# Fitting a minibinder to a Klebsiella LuxR-type regulator

A phenylalanine on one of the target's helices is the landmark of this site. Leucines and isoleucines lie around it, and nearby runs a β-strand with charged residues at both ends. The target is a LuxR C-terminal-related transcriptional regulator from Klebsiella, possibly just one domain of it, and the binder is a 65-residue miniprotein. Nobody has measured binding here: every structure and outcome comes from a computational prediction.

Target sequence: MGPDPRNFNQRVSLGRNDLLIRTFPRYNIRLFTNDKWIEYLIKTGLRIVLIADRLAQPLALYWKHRCQQILSIIYTSDTRNEIERKIHLSFLGQKDGRGYRQKLSAQEVLVLDLLLAEKSVKEIAQELQMAEKRIYAIKLSLQNKMGGRGKLNIILSG

Starting binder: SINKLIADLALKEWKEYYKGRKAFFAVEQTGGSLDVLAAPRDPDDTSTKEERREFFLEIIKKSDQ

Here is the predicted structure of the unmutated complex.
Amino acid sequence: MGPDPRNFNQRVSLGRNDLLIRTFPRYNIRLFTNDKWIEYLIKTGLRIVLIADRLAQPLALYWKHRCQQILSIIYTSDTRNEIERKIHLSFLGQKDGRGYRQKLSAQEVLVLDLLLAEKSVKEIAQELQMAEKRIYAIKLSLQNKMGGRGKLNIILSG
Amino acid sequence: SINKLIADLALKEWKEYYKGRKAFFAVEQTGGSLDVLAAPRDPDDTSTKEERREFFLEIIKKSDQ
Repeated sequence: MGPDPRNFNQRVSLGRNDLLIRTFPRYNIRLFTNDKWIEYLIKTGLRIVLIADRLAQPLALYWKHRCQQILSIIYTSDTRNEIERKIHLSFLGQKDGRGYRQKLSAQEVLVLDLLLAEKSVKEIAQELQMAEKRIYAIKLSLQNKMGGRGKLNIILSG
Repeated sequence: SINKLIADLALKEWKEYYKGRKAFFAVEQTGGSLDVLAAPRDPDDTSTKEERREFFLEIIKKSDQ
């Protein structure tokens, strides 16, 4: 049992225009491969902007597409002008559609989650009730979206 | 850091286009602290800046669990 996310402190309450700009991912990336983290934020009604390294872009895009409250993603590689535009639109409550890059599919997120749990392809195939050949294909697609095998390995080690 | 730049730009945007608006925004900084950058939303809202910071930090903590 936790406090009401909209009114945790009786002297503080959330308004419709309140905005949280937060780092994504923070700590363990596996915390962000399932709905738990976003379910709490949805209850707050907050407008959300993510700050993300390019390595996290495919996962951040997955969540932006799934959650209307996530208005924009500011990348560490963004220019000052891009950051200003994203902030301006977010204060207006407008969802940023510019700069679209490949997002992860739901299956790619499920496979990523199980890879982060150190499951083998065989174990993943059994858990998801899919052929191993299909898990290899999904893993390759995930790898390509992350920017190659080396970059995926950084995420998995991390 | 980019987080500080983002906080500075967000404050500039707020002051320029939204002064007098009753809204909070918070920007997570390196190391997990927050900059809370806004005026109180409601004349009856007596919360302090630190209370508002703690409120947003708790939201993030719950989200990350």

At the start, the binder's first helix lies against target I83, I87 and that phenylalanine, F91. Its first strand pairs backbone to backbone with target L19 and I21, and its second helix covers target V12, L14 and Y40. Each step is compared with the baseline, the best design up to that point.

## L5→E

What does a glutamate do in place of leucine early in the binder's first helix? It is expected to reduce affinity sharply, so the baseline stays.

L5 only grazes target R80 and I83, whereas E5 forms a salt bridge with R80. But the binder shifts: its A10 leaves target F91, and its F24 loses a backbone hydrogen bond to target D18. The new charge pair apparently cannot pay for the disturbance elsewhere.

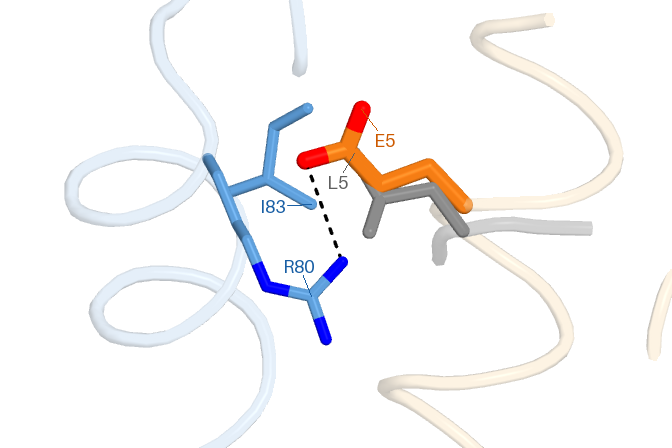
L5→E beside target R80 and I83, with the old side chain gray, the new one orange and target residues blue. Throughout, dashed lines are the polar contacts of just the one model drawn; only those that persist from model to model count as bonds in the text.

## F56→H + S63→A

How does the second helix respond to a polar ring at 56 and a methyl group at 63? The predicted effect is strongly negative, and both changes are dropped.

Binder F56 rests on target L14 and L46, while S63 hydrogen-bonds to target R22 and the backbone of W37. Histidine is less suited to leucines, and alanine has no hydroxyl to offer. The variant cannot be placed reliably on the target, and either loss could be responsible.

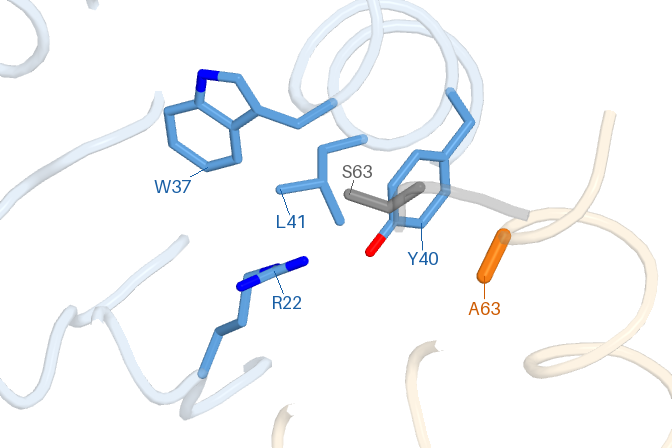
S63→A near target R22, W37, Y40 and L41.

## Y18→W + F25→K

Suppose the first helix gains a tryptophan and the first strand a lysine: what follows? The pair is predicted to diminish binding greatly and is set aside.

Binder Y18 lies against target F91 and L92, and F25 against target L19 and F91. The larger ring may crowd this patch, or the charge may sit badly among its nonpolar side chains. No dependable complex emerges to tell us which.

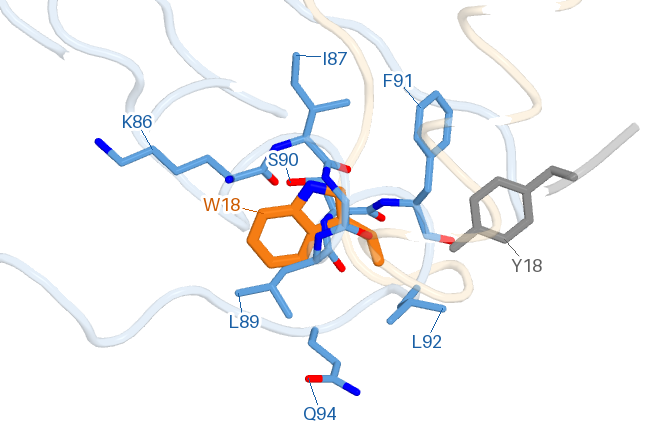
Y18→W, laid onto the earlier pose, near target H88, F91 and L92.

## F56→L

Is leucine interchangeable with phenylalanine at binder position 56? The swap is expected to reduce affinity severely, so F56 stays.

Leucine is hydrophobic too, yet the model no longer settles on a binding mode. Since histidine also failed here, albeit alongside another change, a large nonpolar ring seems to matter in this design. It may fill the space by target L14 and L46, support the binder's own fold, or both.

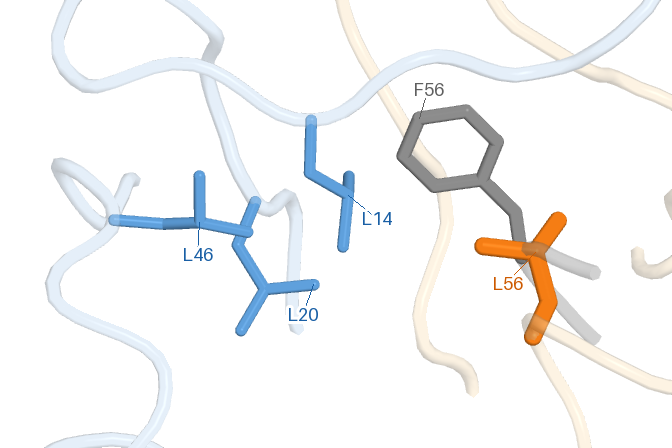
F56→L with target L14, L20 and L46.

## F25→Y + A26→R

What comes of placing tyrosine and arginine side by side in the first strand? The predicted effect is large and negative, and the baseline is unchanged.

Tyrosine adds a hydroxyl where binder F25 meets target L19 and F91. Arginine puts a long, charged side chain on binder residue 26, whose backbone pairs with target L19 and I21. Either could unsettle the paired strands, though the variant's placement is too uncertain to inspect.

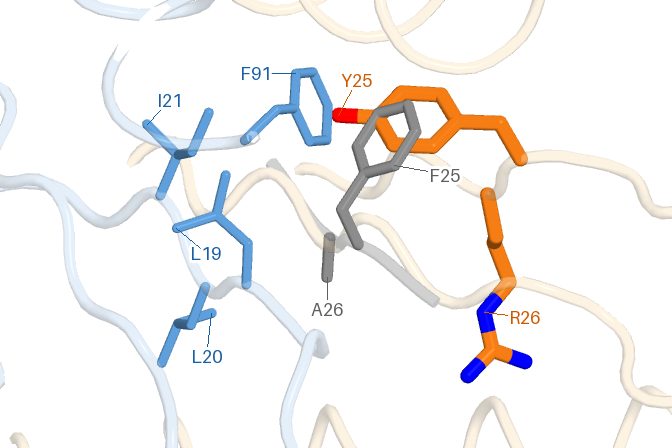
F25→Y + A26→R, laid onto the earlier pose, beside target L19, L20, I21 and F91.

## V27→Y + E51→L

How does the binder fare with a ring in its first strand and one acid fewer in its second helix? These changes are predicted to diminish binding steeply and are not kept.

Binder V27 touches target I21, and E51 makes a salt bridge with target R11. Leucine cannot form that bridge, and tyrosine needs much more room than valine. With no trustworthy pose, the two effects remain entangled.

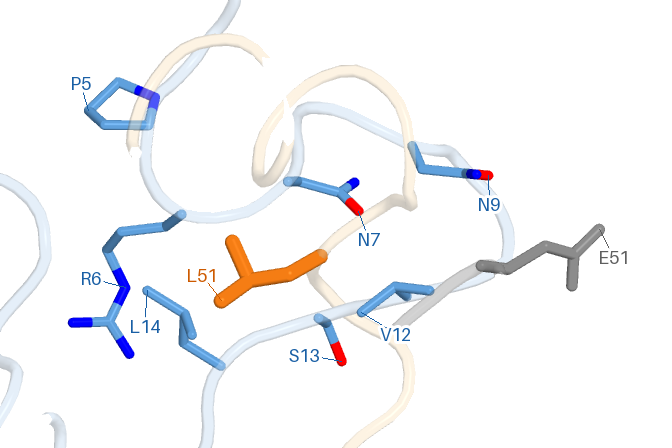
E51→L, laid onto the earlier pose, near target N7, V12, S13 and L14.

## F24→E + V27→P + F55→A

What if two phenylalanines and a valine become glutamate, proline and alanine? The trio is expected to reduce affinity drastically and is discarded.

Binder F24 lies against target D18, where glutamate would bring like charges together. Proline, replacing V27 beside target I21, lacks a backbone NH and suits strands poorly. Alanine removes the ring with which binder F55 covers target N7, F8, V12 and L14. All are plausible reasons why no clear complex forms in the model.

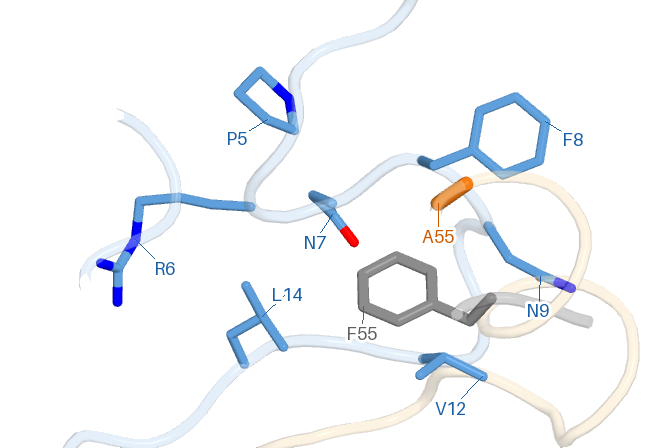
F55→A, laid onto the earlier pose, near target N7, F8, V12 and L14.

## F25→I + S47→D + F55→V

Where do two branched side chains and a loop aspartate take the design? The predicted effect is heavily negative, leaving the baseline in place.

Isoleucine and valine stay hydrophobic but have less reach than binder F25, by target L19 and F91, and F55, by target V12 and L14. Binder S47 merely brushes target R11 and V12. Reduced coverage is a reasonable guess, but the variant's position is unresolved and no change is tested alone.

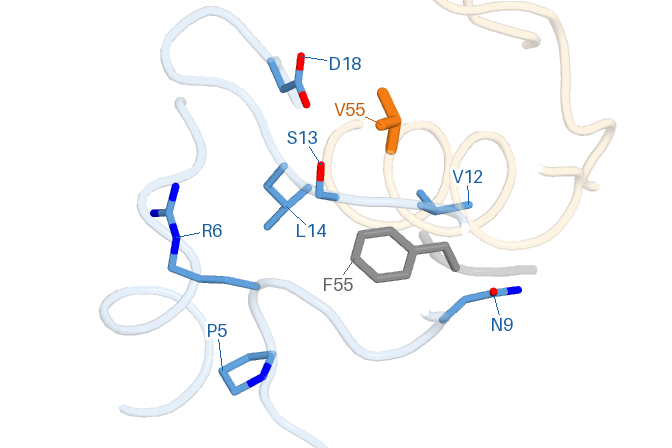
F55→V, laid onto the earlier pose, near target V12, S13 and L14.

## V27→M

What does methionine alone do at position 27 of the first strand? It is predicted to diminish binding by a wide margin, so valine remains.

The contact between binder V27 and target I21 gives way to an undefined pose. Tyrosine, proline and now methionine have all appeared here in failed variants. None has valine's compact, β-branched shape, which favors strands and may help hold this one in place.

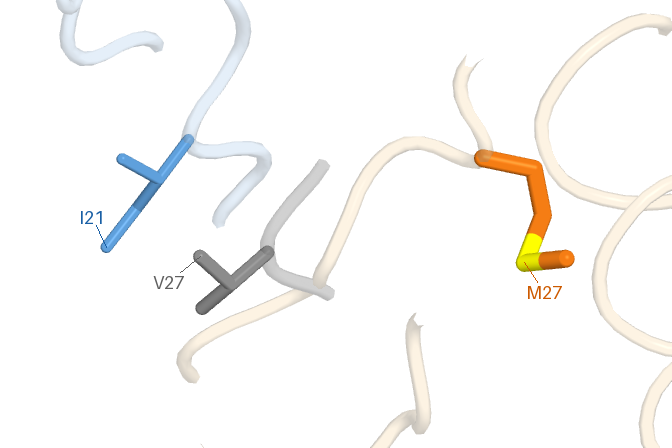
V27→M next to target I21.

## R21→Y + R41→L + T46→Y

What happens when three polar residues in the binder's loops become tyrosine, leucine and tyrosine? The set is expected to reduce affinity markedly and is left behind.

Binder Y21 reaches target N17 and F91, where R21 had no lasting contact. However, L41 gives up the arginine's salt bridge to target D18 and its hydrogen bond to the S13 backbone. Binder Y46 scarcely meets target R11, to which T46 was hydrogen-bonded. The lost polar links probably outweigh the added packing.

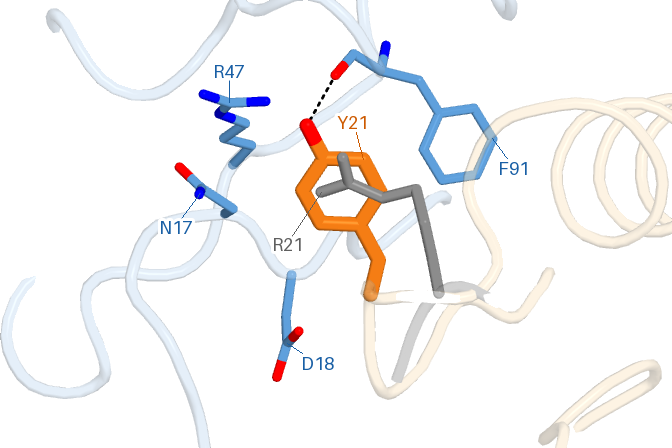
R21→Y, with the old binder laid onto the new pose, near target N17, D18 and F91.

## Y17→R + G31→E

How do an arginine in the first helix and a glutamate in the loop after the first strand play out? They are expected to enhance affinity, and the pair becomes the new baseline.

Binder Y17 only skimmed target H88, but R17 lies against target F91 and L92, presumably using its long hydrocarbon stem. Binder residue 31 has no stable target contact before or after. The pose also moves: binder I6 trades target I21 for I83, and L34, in the second strand, makes backbone hydrogen bonds with target T23. The gain may owe much to this rearrangement, and neither change can claim it alone.

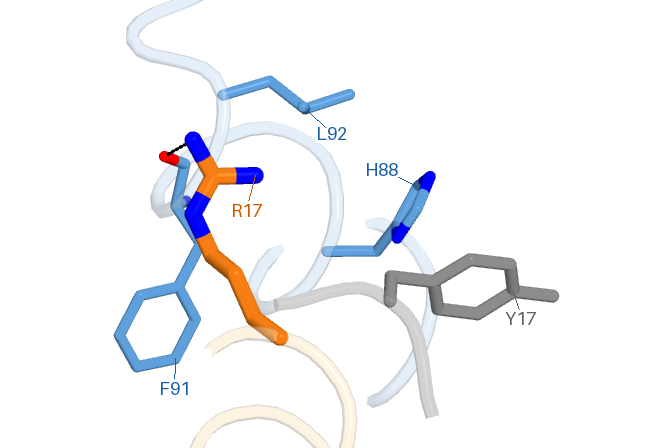
Y17→R beside target H88, F91 and L92.

## L5→F + E13→R

What do phenylalanine and arginine bring to the first helix? The predicted effect is sharply negative, and neither carries forward.

Binder L5 is in light contact with target R80 and I83, while E13 lies along target I87, H88 and F91 and hydrogen-bonds to H88. Both replacements are bulkier and might prevent the helix from seating, but the model offers no firm arrangement to check.

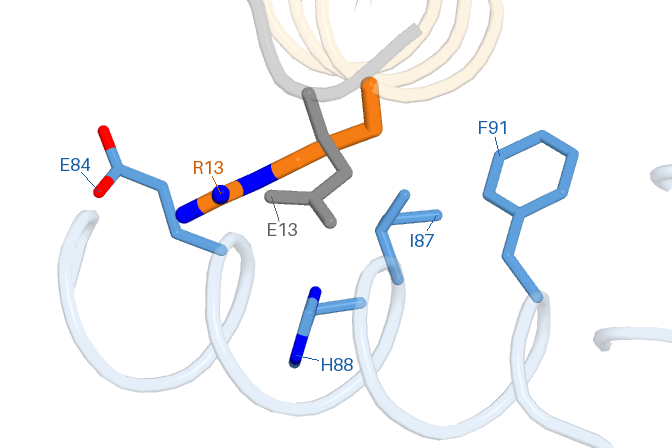
E13→R near target E84, I87, H88 and F91.

## V36→I

What difference does one extra carbon make in the second strand? It is predicted to boost binding, and I36 joins the baseline.

In the current pose, binder V36 already pairs its backbone with target I21. Isoleucine keeps that pairing and adds side-chain packing against the same residue, while binder T30 gains a hydrogen bond to target Y27. The likely benefit is a little more nonpolar reach without giving up β-branching.

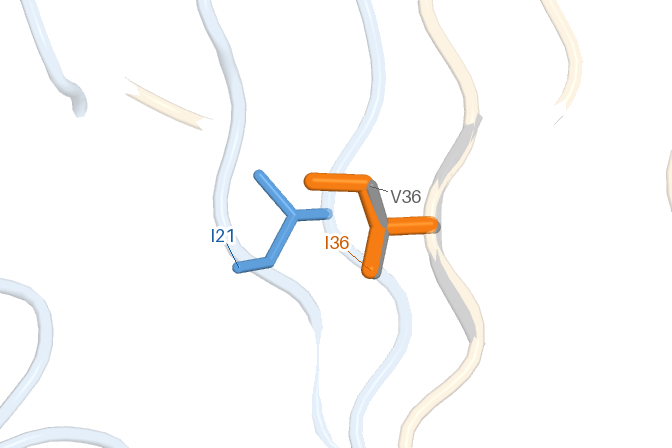
V36→I against target I21.

## E51→W + E58→G

What results when two glutamates in the second helix become tryptophan and glycine? The pair is expected to reduce affinity, so both glutamates stay.

Binder W51 reaches target L14, whereas E51 by now just grazes target F8 and V12. Binder residue 58 has no consistent contact in either form, but glycine tends to weaken helices. Elsewhere, binder D35 loses its salt bridge to target R26 and F55 leaves target V12. These costs may exceed what the new ring provides.

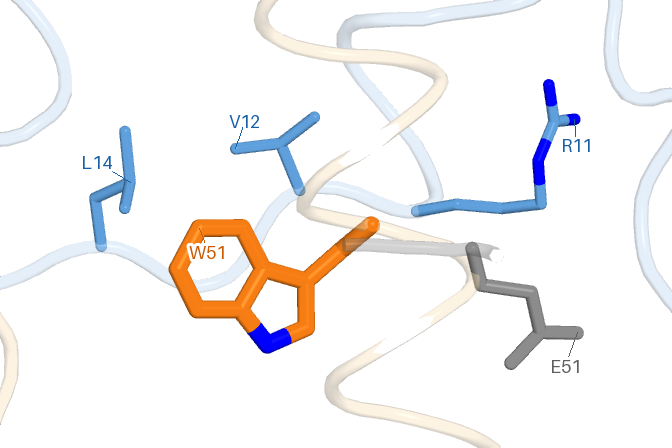
E51→W, with the old binder laid onto the new pose, near target R11, V12 and L14.

## I6→W + L34→I + I36→M

What is the effect of reshaping three hydrophobic residues across the first helix and second strand? It is predicted to diminish binding greatly, and the baseline holds.

Binder I6 nestles against target I51, I74 and I83, with L34 also touching I51 and I36 on target I21. Tryptophan may overfill this cluster, and methionine removes the branching at 36. The variant finds no convincing position, so these remain conjectures.

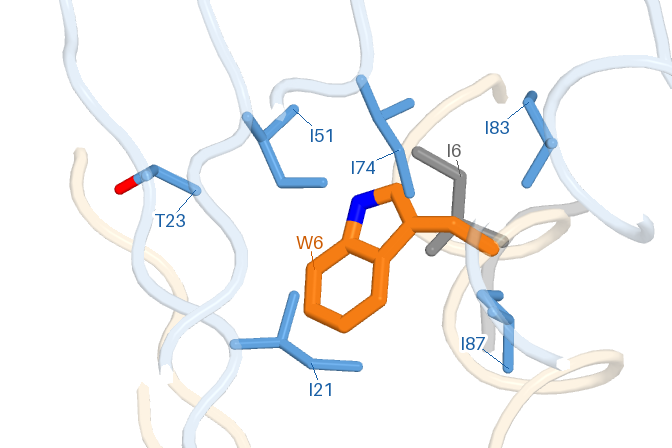
I6→W among target I21, I51, I74 and I83.

## I36→A + E54→L + E58→R

How does a smaller side chain at 36 combine with leucine and arginine in the second helix? The predicted effect is negative, and the changes are dropped.

Binder A36 keeps neither the packing nor the backbone pairing with target I21. L54 loses the glutamate's faint touch on target F8, and R58 finds no regular partner. The binder shifts, separating its R17 from target F91 and its K12 from target E84. Given the earlier result with isoleucine, alanine is a natural suspect, though it is not isolated.

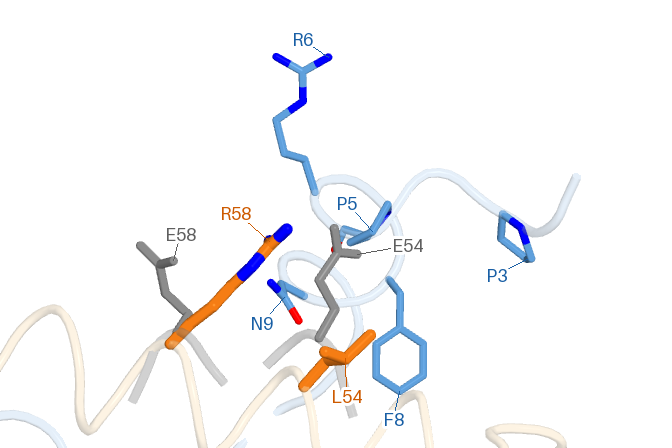
E54→L + E58→R near target P5, R6, F8 and N9.

## E13→K + R52→V + F55→K

What do two lysines and a valine, spread over both helices, do? They are expected to enhance affinity, and all three enter the baseline.

Binder K13 still lies along target I87, H88 and F91, although the hydrogen bond to H88 is gone. K55 gives up target F8 but keeps V12 and L14 and adds a hydrogen bond to target Y40. Binder V52, like the arginine before it, hardly meets target V12, and L37 gains contact with target L14.

Lysine's long stem can cover nonpolar surface while its tip stays in polar surroundings, which may explain why it works at 55 where variants with short alanine or valine did not. The pose has changed since then, however, and credit belongs to the three changes together.

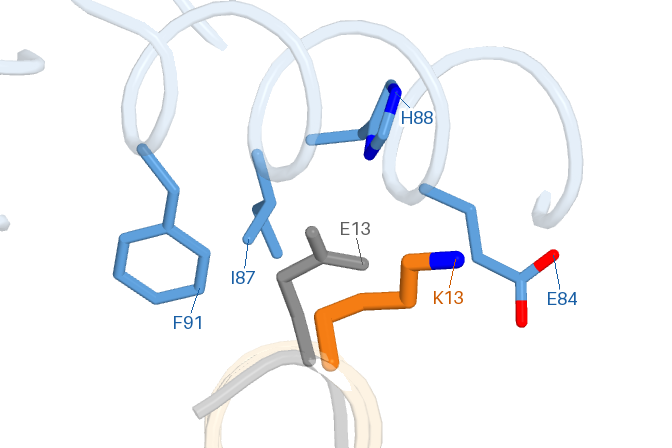
E13→K beside target E84, I87, H88 and F91.

## L34→Y + A38→Q + P40→F

How does the second strand take three larger side chains? They are predicted to diminish binding substantially and are not adopted.

Binder L34 and A38 pair their backbones with target T23 and L19 and touch target I51 and F91, respectively, while P40 rests on target N17 and D18. Afterwards the pose shifts, Y34 only brushes target R26, and Q38 and F40 make no lasting contact. The added bulk probably pushes the strand off its partner.

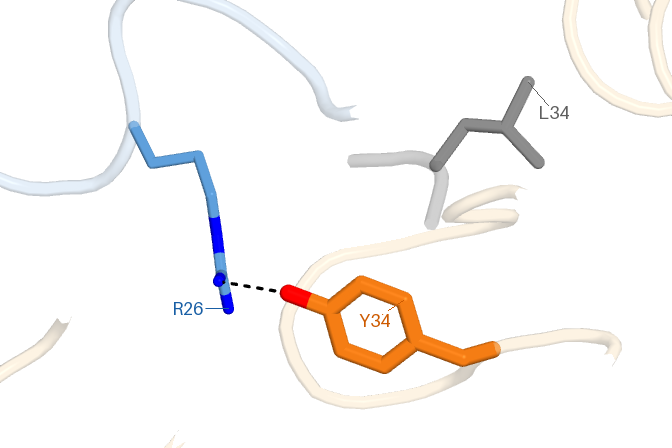
L34→Y, with the old binder laid onto the new pose, near target R26.

## What this target wants from a binder

The best design carries E13→K + Y17→R + G31→E + V36→I + R52→V + F55→K. It is predicted to bind far better than the start, with a confidently modelled interface in which the second strand has taken over the pairing from the first.

Final binder: SINKLIADLALKKWKERYKGRKAFFAVEQTEGSLDILAAPRDPDDTSTKEEVREKFLEIIKKSDQ

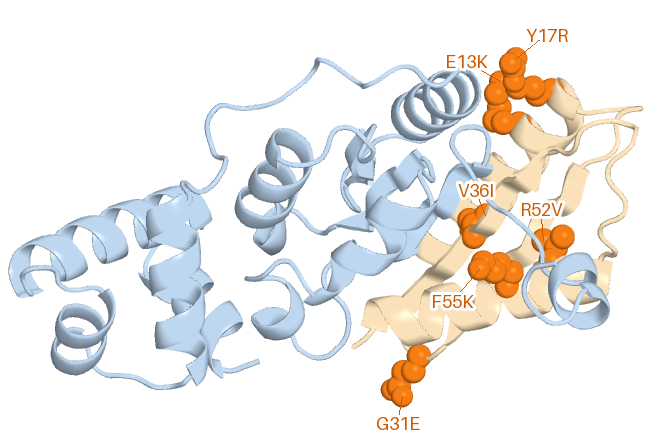
The whole final complex, with the target pale blue, the binder pale orange and side chains that differ from the start as orange spheres.

The predictions favor a strand that pairs with target L19, I21 and T23 through binder A38, I36 and L34. Isoleucine at 36 is the best-supported single choice. On the first helix, they favor aliphatic I6 and L9 against target I51, I74 and I83, and long side chains around target F91: W14, with K13 and R17 arriving in combined changes.

Polar links complete the modelled interface. Binder R41 pairs with target D18, K12 with target E84, and D35 and D64 with target R22 and R26. Binder S63 hydrogen-bonds to target R22, while K55 and I59 cover target L14 and reach Y40.

The predictions argue against crowding the paired strand, shrinking residue 36, or trading established polar links for extra hydrophobic contact. In the starting pose they also disfavor replacing binder L5, V27 or F56. A new salt bridge or ring contact appears worthwhile only if the rest of the interface holds together.